# A minibinder against a bacterial PIN family toxin

The surface covered by the binder is mostly helical. One stretch is rich in aspartate and glutamate, with a phenylalanine and a leucine among them, and a neighbouring stretch mixes charged and nonpolar side chains before turning into a loop. This surface belongs to a putative PIN family toxin component of a bacterial toxin-antitoxin system.

Target sequence: MISAVLDTNVLASGTVSSYNPPSQILDAWRLGQFELITSEHIINELYRTFQKPYFQNHISADDMISFIDLLQNESTITPITTKVSGVAVHPEDDIILATAVSAKADYLVTGDVRLLQKVGSTFREVKLVNPIDFLKILKQQT

The binder has 92 residues and meets the target mainly through its helices 1 and 4.

Starting design: DKNVRLLGHHLYFLLKQLGRDVTLERMKEVARHMLAGVERAGSTERPAVHRVVRRAMKKFGLDMRDVPTVTQAVVIFLPRMARREARERRRQ

Predicted structure:
């Protein structure tokens, strides 16, 4: 089974019912098409992201709480055992990379063009892909 | 019940994404009925789960076009539920 770490913005955007690539990726997870890997660090960042006005205006507090509950109980929570520093544009993204490497995830899914440009398509055997390309990968495995 | 809550949340987001008019509280009721039905059936195999899902969705007036999708979600949920319960028993 394909395993993937989703960056915080993919997780947050997937909670908005807009039929966008992030929401389709979350449906694929609910239907068992890949193993979702995350970390407490990503979950904490997600909580902070949900406080931003865009998300406050687009989803209810109950939906935010319910989604975090699902991540905590139905995804694979990995401890971060590998240090990554100075690799990403922003230090927060080093932690997302460290999550993916620590769990030996197949993919890191991110829409951040700057991260993809700086790191490239592979980091320590983790493949970095954007959400549209990840959906193509999921559809091809059937 | 933690399993009812979690399955209810999965069904809610899945059906909401499909454009169905559903609520968290309603989906928890549906989840409770489905989990009880699976327990009574004594099987977690897809044919048994499909029958339980179909009956529950008809009872609650849900869109029967969604039976295959909901069946898949429940089939995936049950092994996760079993693993989680096994971990919790080891900690007691």
């Amino acid at each position: 089974m394909i395993s993937a770490v989703l960056d915080t913005n993919v997780l947050a955007s997937g909670t908005v019912s807009s039929y966008n690539p992030p929401s389709q990726i979350l449906d694929a997870w609910r239907l068992g098409q890949f193993e979702l890997i995350t970390s407490e660090h990503i979950i904490n960042e997600l909580y902070r992201t949900f406080q931003k006005p865009y998300f406050q205006n687009h989803i209810s507090a109950d939906d935010m709480i319910s989604f975090i509950d699902l991540l905590q109980n139905e995804s694979t929570i990995t401890p971060i055992t590998t240090k990554v520093s100075g690799v990403a544009v922003h230090p927060e993204d080093d932690i997302i990379l460290a999550t993916a490497v620590s769990a030996k995830a197949d993919y890191l899914v991110t829409g951040d063009v700057r991260l993809l440009q700086k790191v490239g398509s592979t980091f320590r055997e983790v493949k970095l892909v954007n959400p549209i390309d990840f959906l193509k990968i999921l559809k091809q495995q059937t | 019940d933690k399993n009812v809550r979690l399955l209810g949340h999965h069904l809610y987001f899945l059906l909401k994404q499909l454009g169905r008019d559903v609520t968290l509280e309603r989906m928890k009721e549906v989840a409770r009925h489905m989990l009880a039905g699976v327990e009574r059936a004594g099987s977690t195999e897809r044919p048994a789960v499909h029958r339980v899902v179909r009956r529950a969705m008809k009872k609650f007036g849900l869109d029967m076009r969604d039976v295959p999708t909901v069946t898949q979600a429940v089939v995936i949920f049950l092994p996760r539920m079993a693993r989680r319960e096994a971990r919790e028993r080891r900690r007691q």

Every structure and every effect on binding described here is a computer prediction, not a measurement. Each trial makes one or two substitutions in the reference, meaning the best design so far, and is compared with it. Substitutions are carried forward only where stated.

## Binder helix 1 and the target's helical face

Trial 1 makes F13G in helix 1, where the binder's Phe13 lies against target Arg30, Asp63, Ser66, Phe67 and Leu70. The result is a large predicted loss, and the variant cannot be placed on the target with confidence. Glycine probably leaves a hollow where the ring joins the two stretches of the surface, and its flexibility may also weaken the helix.

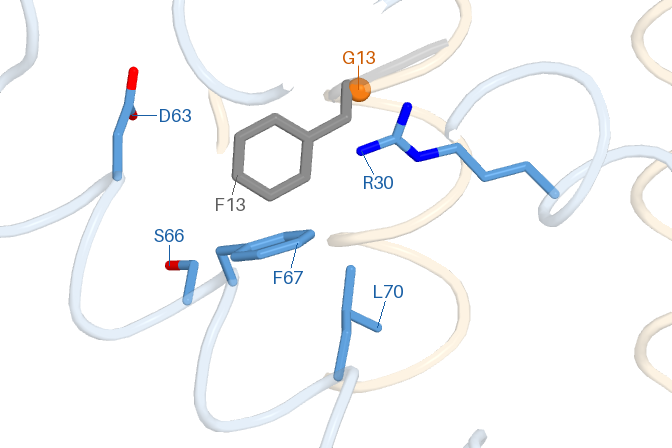
F13G laid onto the reference pose near target Arg30, Phe67 and Leu70, with the old residue in gray, the new one in orange and target residues in blue. Throughout, dashed lines are the polar contacts of just the one model drawn; the text goes by what most predictions agree on, which may be fewer bonds.

Trial 2 tests L6Y at a binder leucine that rests on target Asp69 and Asn73. The prediction is essentially unchanged. The tyrosine hydrogen bonds to both residues and reaches target Leu70, while binder Arg87 gains a hydrogen bond and binder Lys2 and Gln17 each lose one. There appears to be room for a ring here, with the gains and losses roughly cancelling.

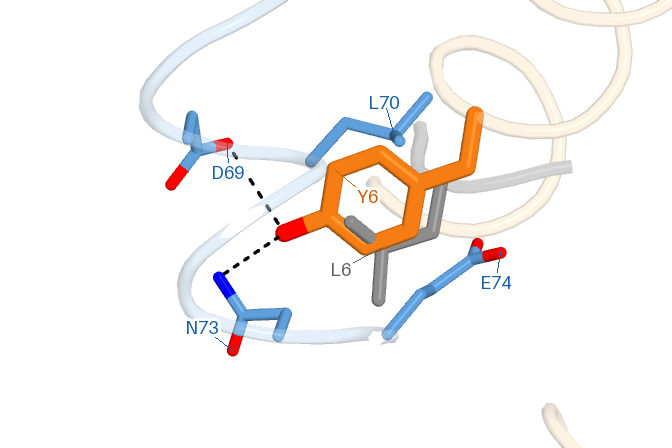
L6Y beside target Asp69, Leu70, Asn73 and Glu74.

Trial 3 combines Q17S and Q72Y. Binder Gln17 touches target Tyr19 and Asp27 and hydrogen bonds to Ser23, while binder Gln72, in helix 4, leans on target Leu31 and bonds to its backbone. The pair comes out behind in the prediction. The serine only grazes Asp27, the tyrosine meets Leu31 without the hydrogen bond, and binder Ile76 and Phe77 lose their packing. Lost polar contacts are a plausible cause, but either substitution could be responsible.

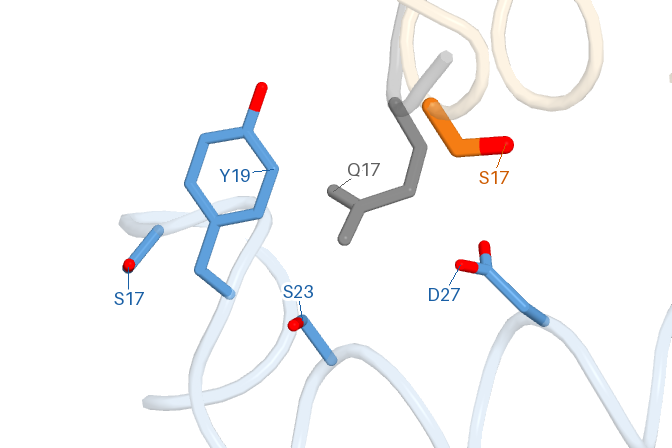
Q17S with target Ser17, Tyr19, Ser23 and Asp27.

Trial 4 pairs H10Q with Q17R. Binder His10 sits against target Leu70 and hydrogen bonds to Glu74, and binder Gln17 faces target Tyr19, Ser23 and Asp27. The variant finishes about level with the reference. The new glutamine trades Glu74 for the backbone of target Arg30, and the arginine forms a salt bridge with Asp27 while keeping a bond to Ser23. One workable set of polar contacts seems to replace another.

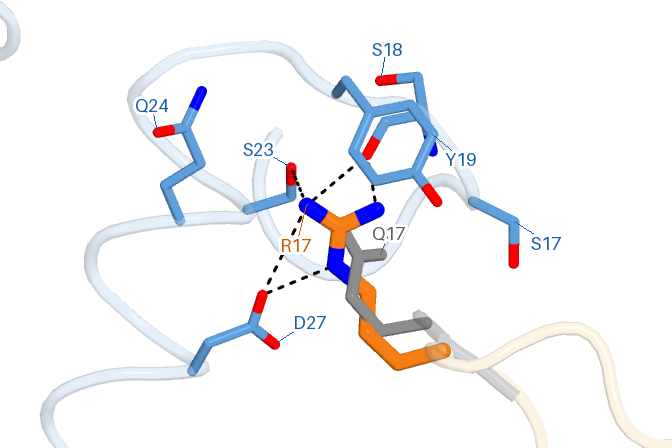
Q17R among target Ser18, Tyr19, Ser23 and Asp27.

In trial 5, Y12H replaces a binder tyrosine that lies against target Asp63 and hydrogen bonds to it. The modelled interface deteriorates. Histidine makes only marginal contact with Asp63, although binder Gln17 picks up a bond to target Asp27. The shorter ring probably cannot span the distance that the tyrosine hydroxyl covers.

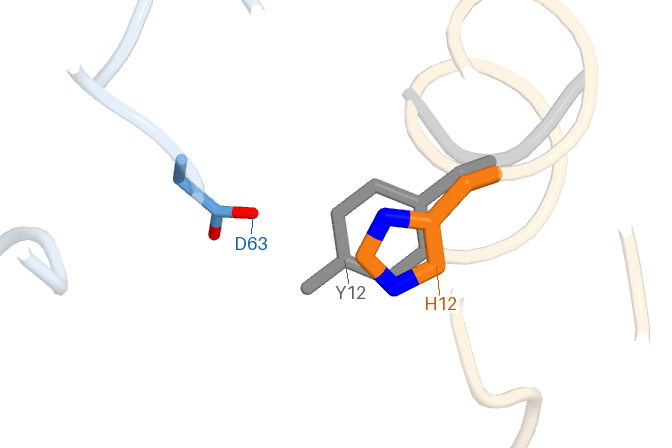
Y12H opposite target Asp63.

## The target's Asp69 and Glu74

Trial 6 makes R5L near the start of helix 1, where binder Arg5 forms a salt bridge with target Asp69. This variant falls far behind in the prediction, with no reliable bound arrangement. Leucine offers neither a charge nor a hydrogen bond donor, so it likely leaves the carboxylate without an important partner.

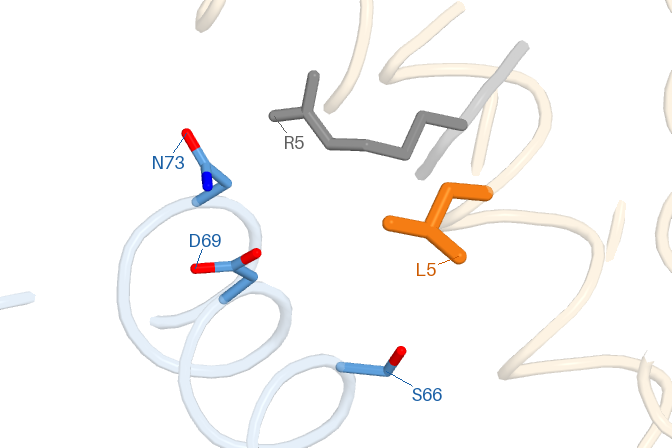
R5L near target Ser66, Asp69 and Asn73.

Trial 7 turns to helix 4 with R84Q, at a binder arginine that pairs with target Glu74. A large predicted loss follows, and the binder's position on the target becomes uncertain. Glutamine is polar but shorter and neutral, which suggests that this position depends on charge, reach or both.

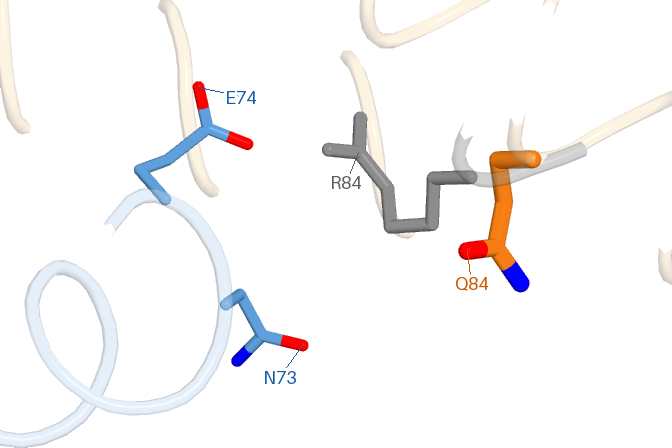
R84Q laid onto the reference pose, with target Asn73 and Glu74.

Trial 8 introduces H10E where the binder's histidine contacts target Leu70 and Glu74. The modelled interface deteriorates sharply, and no dependable placement emerges. Since the similarly sized glutamine is tolerated in trial 4, the likely problem is a negative charge set next to Glu74.

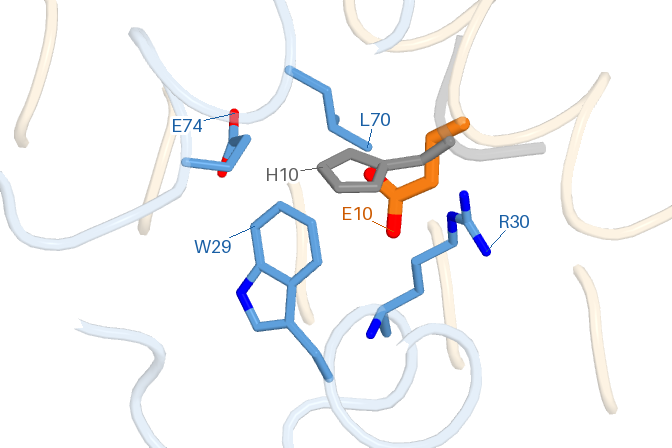
H10E with target Trp29, Arg30, Leu70 and Glu74.

## Binder helix 2 and the middle of the site

Trial 9 makes L24I in helix 2, where the binder's leucine only brushes target Asp62, Asp63 and Ser66. It brings a predicted gain. The isoleucine settles against Asp62, perhaps because branching closer to the backbone puts the same nonpolar bulk in a better position. L24I is carried forward in the new reference.

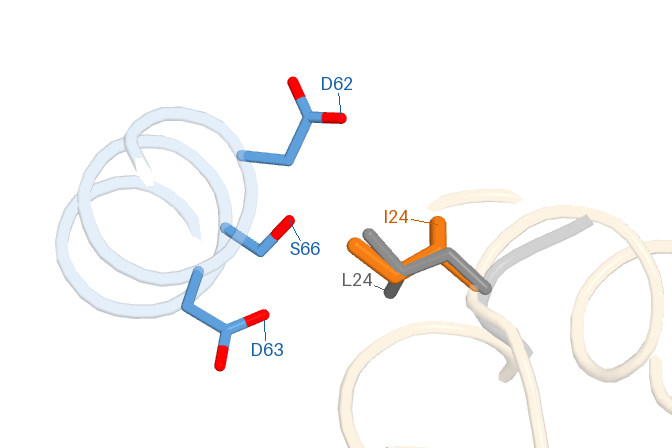
L24I beside target Asp62, Asp63 and Ser66.

Trial 10 joins R5N and F77R, changing the binder arginine that pairs with target Asp69 and the helix 4 phenylalanine that lies on target Glu74. Together they come out behind in the prediction. The new arginine forms a salt bridge with Glu74 and bonds to the backbone of target Arg30. The asparagine holds Asp69 by a hydrogen bond alone, and binder His9 loses its bonds to target Ser66 and Asp69. The losses around Asp69 may outweigh the new contacts, though neither substitution is tested alone.

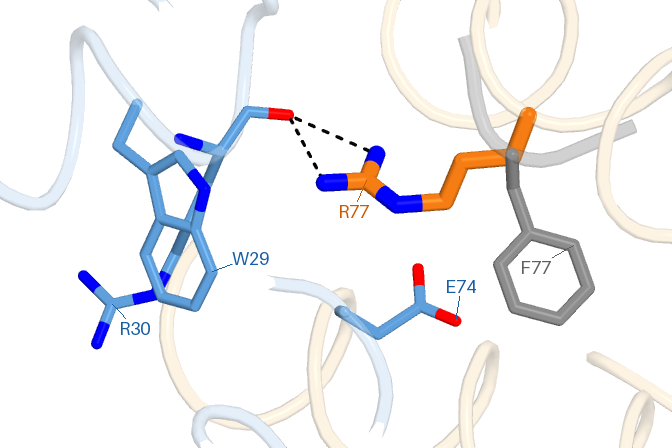
F77R near target Trp29, Arg30 and Glu74.

Trial 11, F13Y, adds a hydroxyl to the binder ring that sits among target Arg30, Asp63, Ser66, Phe67 and Leu70. The predicted loss is large. Tyrosine keeps Arg30, Phe67 and Leu70 but lets go of Asp63 and Ser66, and binder His9 and His10 each lose a hydrogen bond. The pocket probably cannot take the polar tip without shifting the helix. Together with F13G, this points to a close fit around phenylalanine.

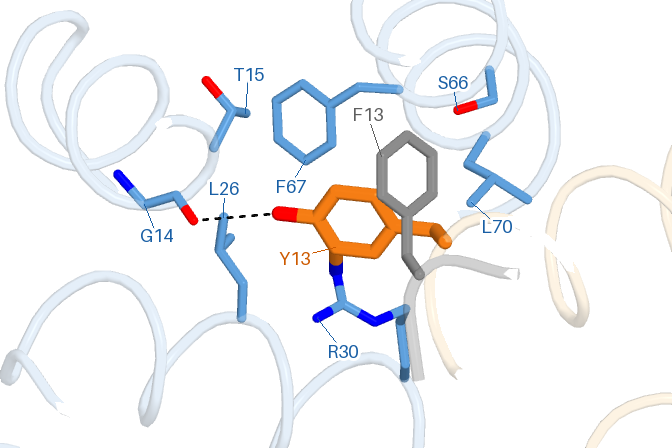
F13Y surrounded by target Gly14, Thr15, Leu26, Arg30, Phe67 and Leu70.

Trial 12 combines H10Y, at the binder histidine facing target Leu70 and Glu74, with I76L, at a helix 4 isoleucine touching target Gly32. The modelled interface deteriorates markedly. Tyrosine retains the histidine's partners and adds target Arg30, while the leucine moves to target Leu31. Binder Gln72 loses its hold on Leu31, and binder Gln17 its bond to target Ser23. Either the larger ring or the reshaped aliphatic side chain could be displacing its neighbours.

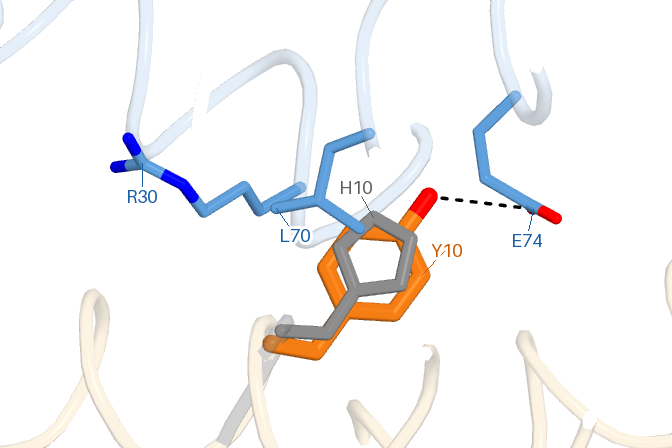
H10Y against target Arg30, Leu70 and Glu74.

Trial 13 tests L6H at the binder leucine, which in this reference rests on target Asn73. The variant comes out far behind in the prediction and has no trustworthy docked position. Size alone is an unlikely cause, given that tyrosine fits in trial 2. Histidine may supply too little nonpolar surface, but there are no contacts to confirm this.

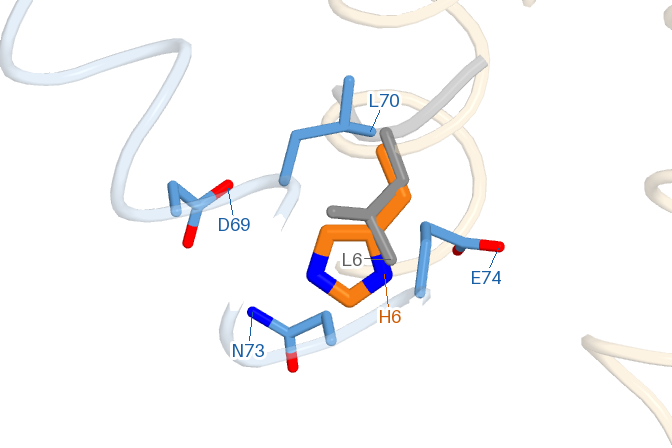
L6H with target Asp69, Leu70, Asn73 and Glu74.

Trial 14 makes L14D and R84K. Binder Leu14 lies against target Leu31, and binder Arg84 pairs with target Glu74. The outcome is a large predicted loss. Both new residues form salt bridges, the aspartate with target Arg30 and the lysine with Glu74, yet position 14 no longer covers Leu31 and binder His10 separates from Glu74. Burying a carboxylate in place of leucine may cost more than its salt bridge returns, although the lysine could share the blame.

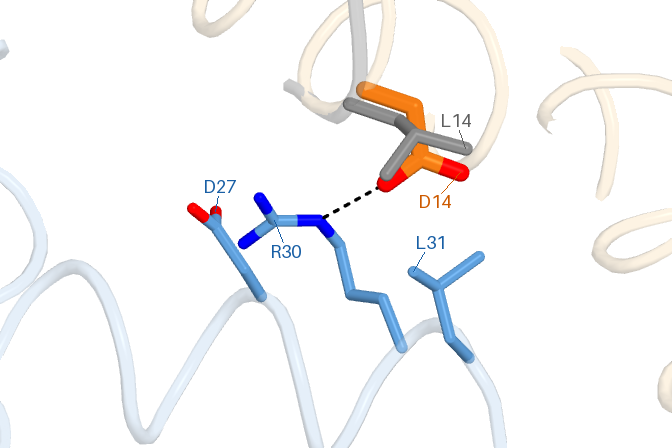
L14D near target Asp27, Arg30 and Leu31.

## The target's Leu31 edge and the length of binder helix 1

In trial 15, I76V trims a methyl group from the binder residue that touches target Gly32. The modelled interface improves. Valine contacts both Leu31 and Gly32 of the target, while binder Lys2 gains packing against target Asn73 and binder His10 against target Trp29. A smaller branched side chain may let helix 4 sit more snugly where the target's helix turns into a loop. I76V joins L24I in the reference.

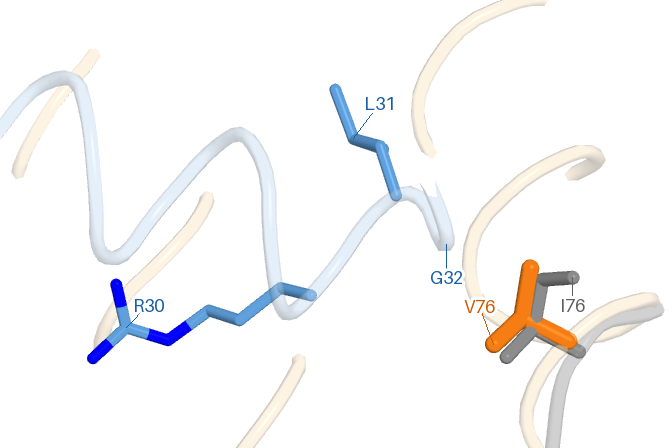
I76V beside target Arg30, Leu31 and Gly32.

Trial 16 tests H10Q alone, with the binder's histidine now touching target Trp29, Leu70 and Glu74. The prediction shows no appreciable change. Glutamine gives up those contacts to lie against target Arg30 and bond to its backbone, and binder Leu14 gains contact with target Asp27 and Arg30. As in trial 4, the hydrogen bond to Glu74 appears replaceable. The reference keeps histidine.

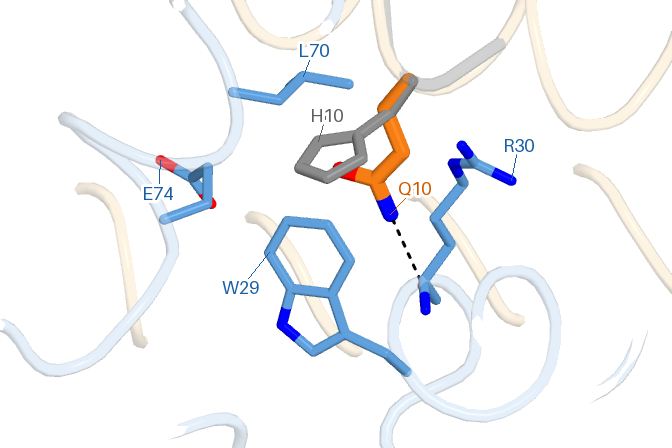
H10Q among target Trp29, Arg30, Leu70 and Glu74.

Trial 17 pairs K2Q with L6R. Binder Lys2 hydrogen bonds to target Asn73, and binder Leu6 rests on target Asp69 and Asn73. The pair lands far behind in the prediction. The glutamine finds no lasting partner, and the arginine forms a salt bridge with Asp69 while binder His9 loses contact with that residue. The arginine may compete for a carboxylate that is already well served, but its effect cannot be separated from the removal of the lysine.

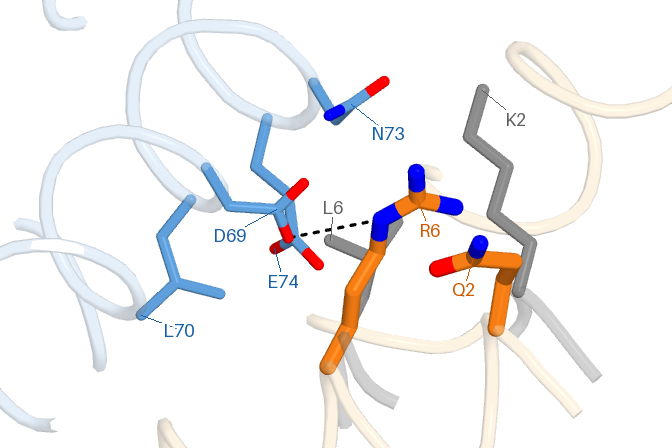
L6R and K2Q with target Asp69, Leu70, Asn73 and Glu74.

Trial 18 combines H10Q with L18R. Binder His10 contacts target Trp29, Leu70 and Glu74, whereas binder Leu18 has no consistent contact with the target. This variant comes out ahead in the prediction. The arginine forms a salt bridge with target Asp27, the glutamine lies against Leu70, and binder Leu14 and Gln17 gain packing nearby. Because H10Q alone makes little difference to the same reference, the gain most likely comes from L18R and its new charge pair. Both substitutions are carried forward.

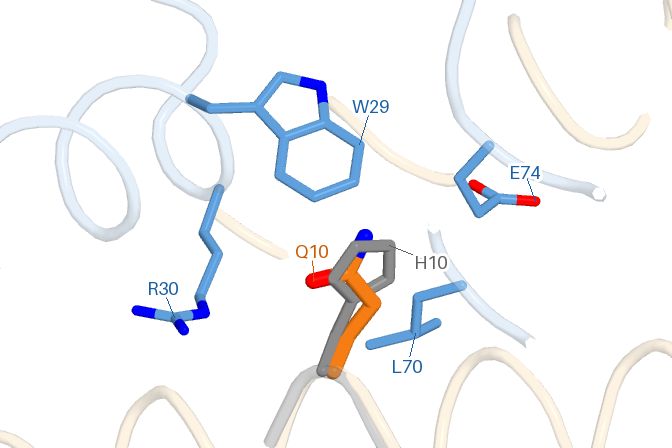
H10Q near target Trp29, Arg30, Leu70 and Glu74.

Trial 19 makes R5H at the binder arginine paired with target Asp69. The modelled interface deteriorates severely. Histidine hydrogen bonds to Asp69, but the salt bridge is gone, and binder Leu6 and His9 both lose contact with that aspartate. In line with the leucine and asparagine variants, this suggests that a long, positively charged side chain anchors this end of helix 1.

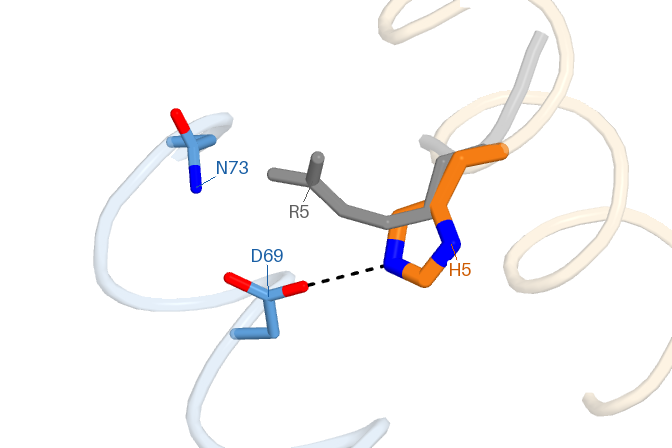
R5H opposite target Asp69 and Asn73.

## The whole interface

The best design overall is the one from trial 18, carrying H10Q, L18R, L24I and I76V. It comes out far ahead of the starting design in the prediction, and its interface is modelled with confidence.

Final design: DKNVRLLGHQLYFLLKQRGRDVTIERMKEVARHMLAGVERAGSTERPAVHRVVRRAMKKFGLDMRDVPTVTQAVVVFLPRMARREARERRRQ

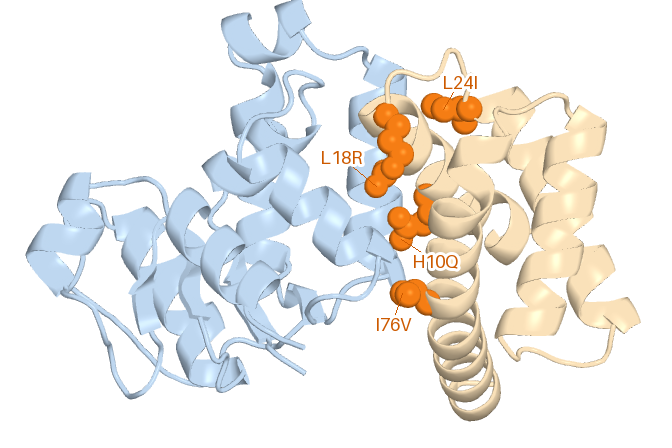
The final complex, with the target in pale blue, the binder in pale orange and the side chains that differ from the start as orange spheres.

## What this target wants from a binder

The predictions favor a closely fitted nonpolar centre on helix 1. Binder Phe13 fills the space by target Arg30, Phe67 and Leu70, and neither glycine nor tyrosine can stand in for it. Binder Leu14 extends that packing to target Leu31. Position 6 accepts leucine or tyrosine, and position 12 does better with tyrosine than histidine, apparently for its reach to target Asp63.

Around this centre, the predictions favor long, positively charged side chains facing the target's acids: binder Arg5 at Asp69, binder Arg84 at Glu74 and binder Arg18 at Asp27. Binder Lys16 pairs similarly with target Asp63, though it is not varied. At the edges, side chains branched near the backbone are preferred, with isoleucine at binder position 24 and valine at 76. Binder Gln17 and Gln72 supply hydrogen bonds, and position 10 takes histidine or glutamine about equally well.

The changes to avoid, on these predictions, are removing the charge at binder position 5 or 84, placing an acid at 10 and possibly at 14, putting histidine at 6, and replacing Phe13. An added salt bridge is no guarantee of tighter predicted binding. It accompanies a gain at a previously unused position, but a loss in variants that also disturb established contacts.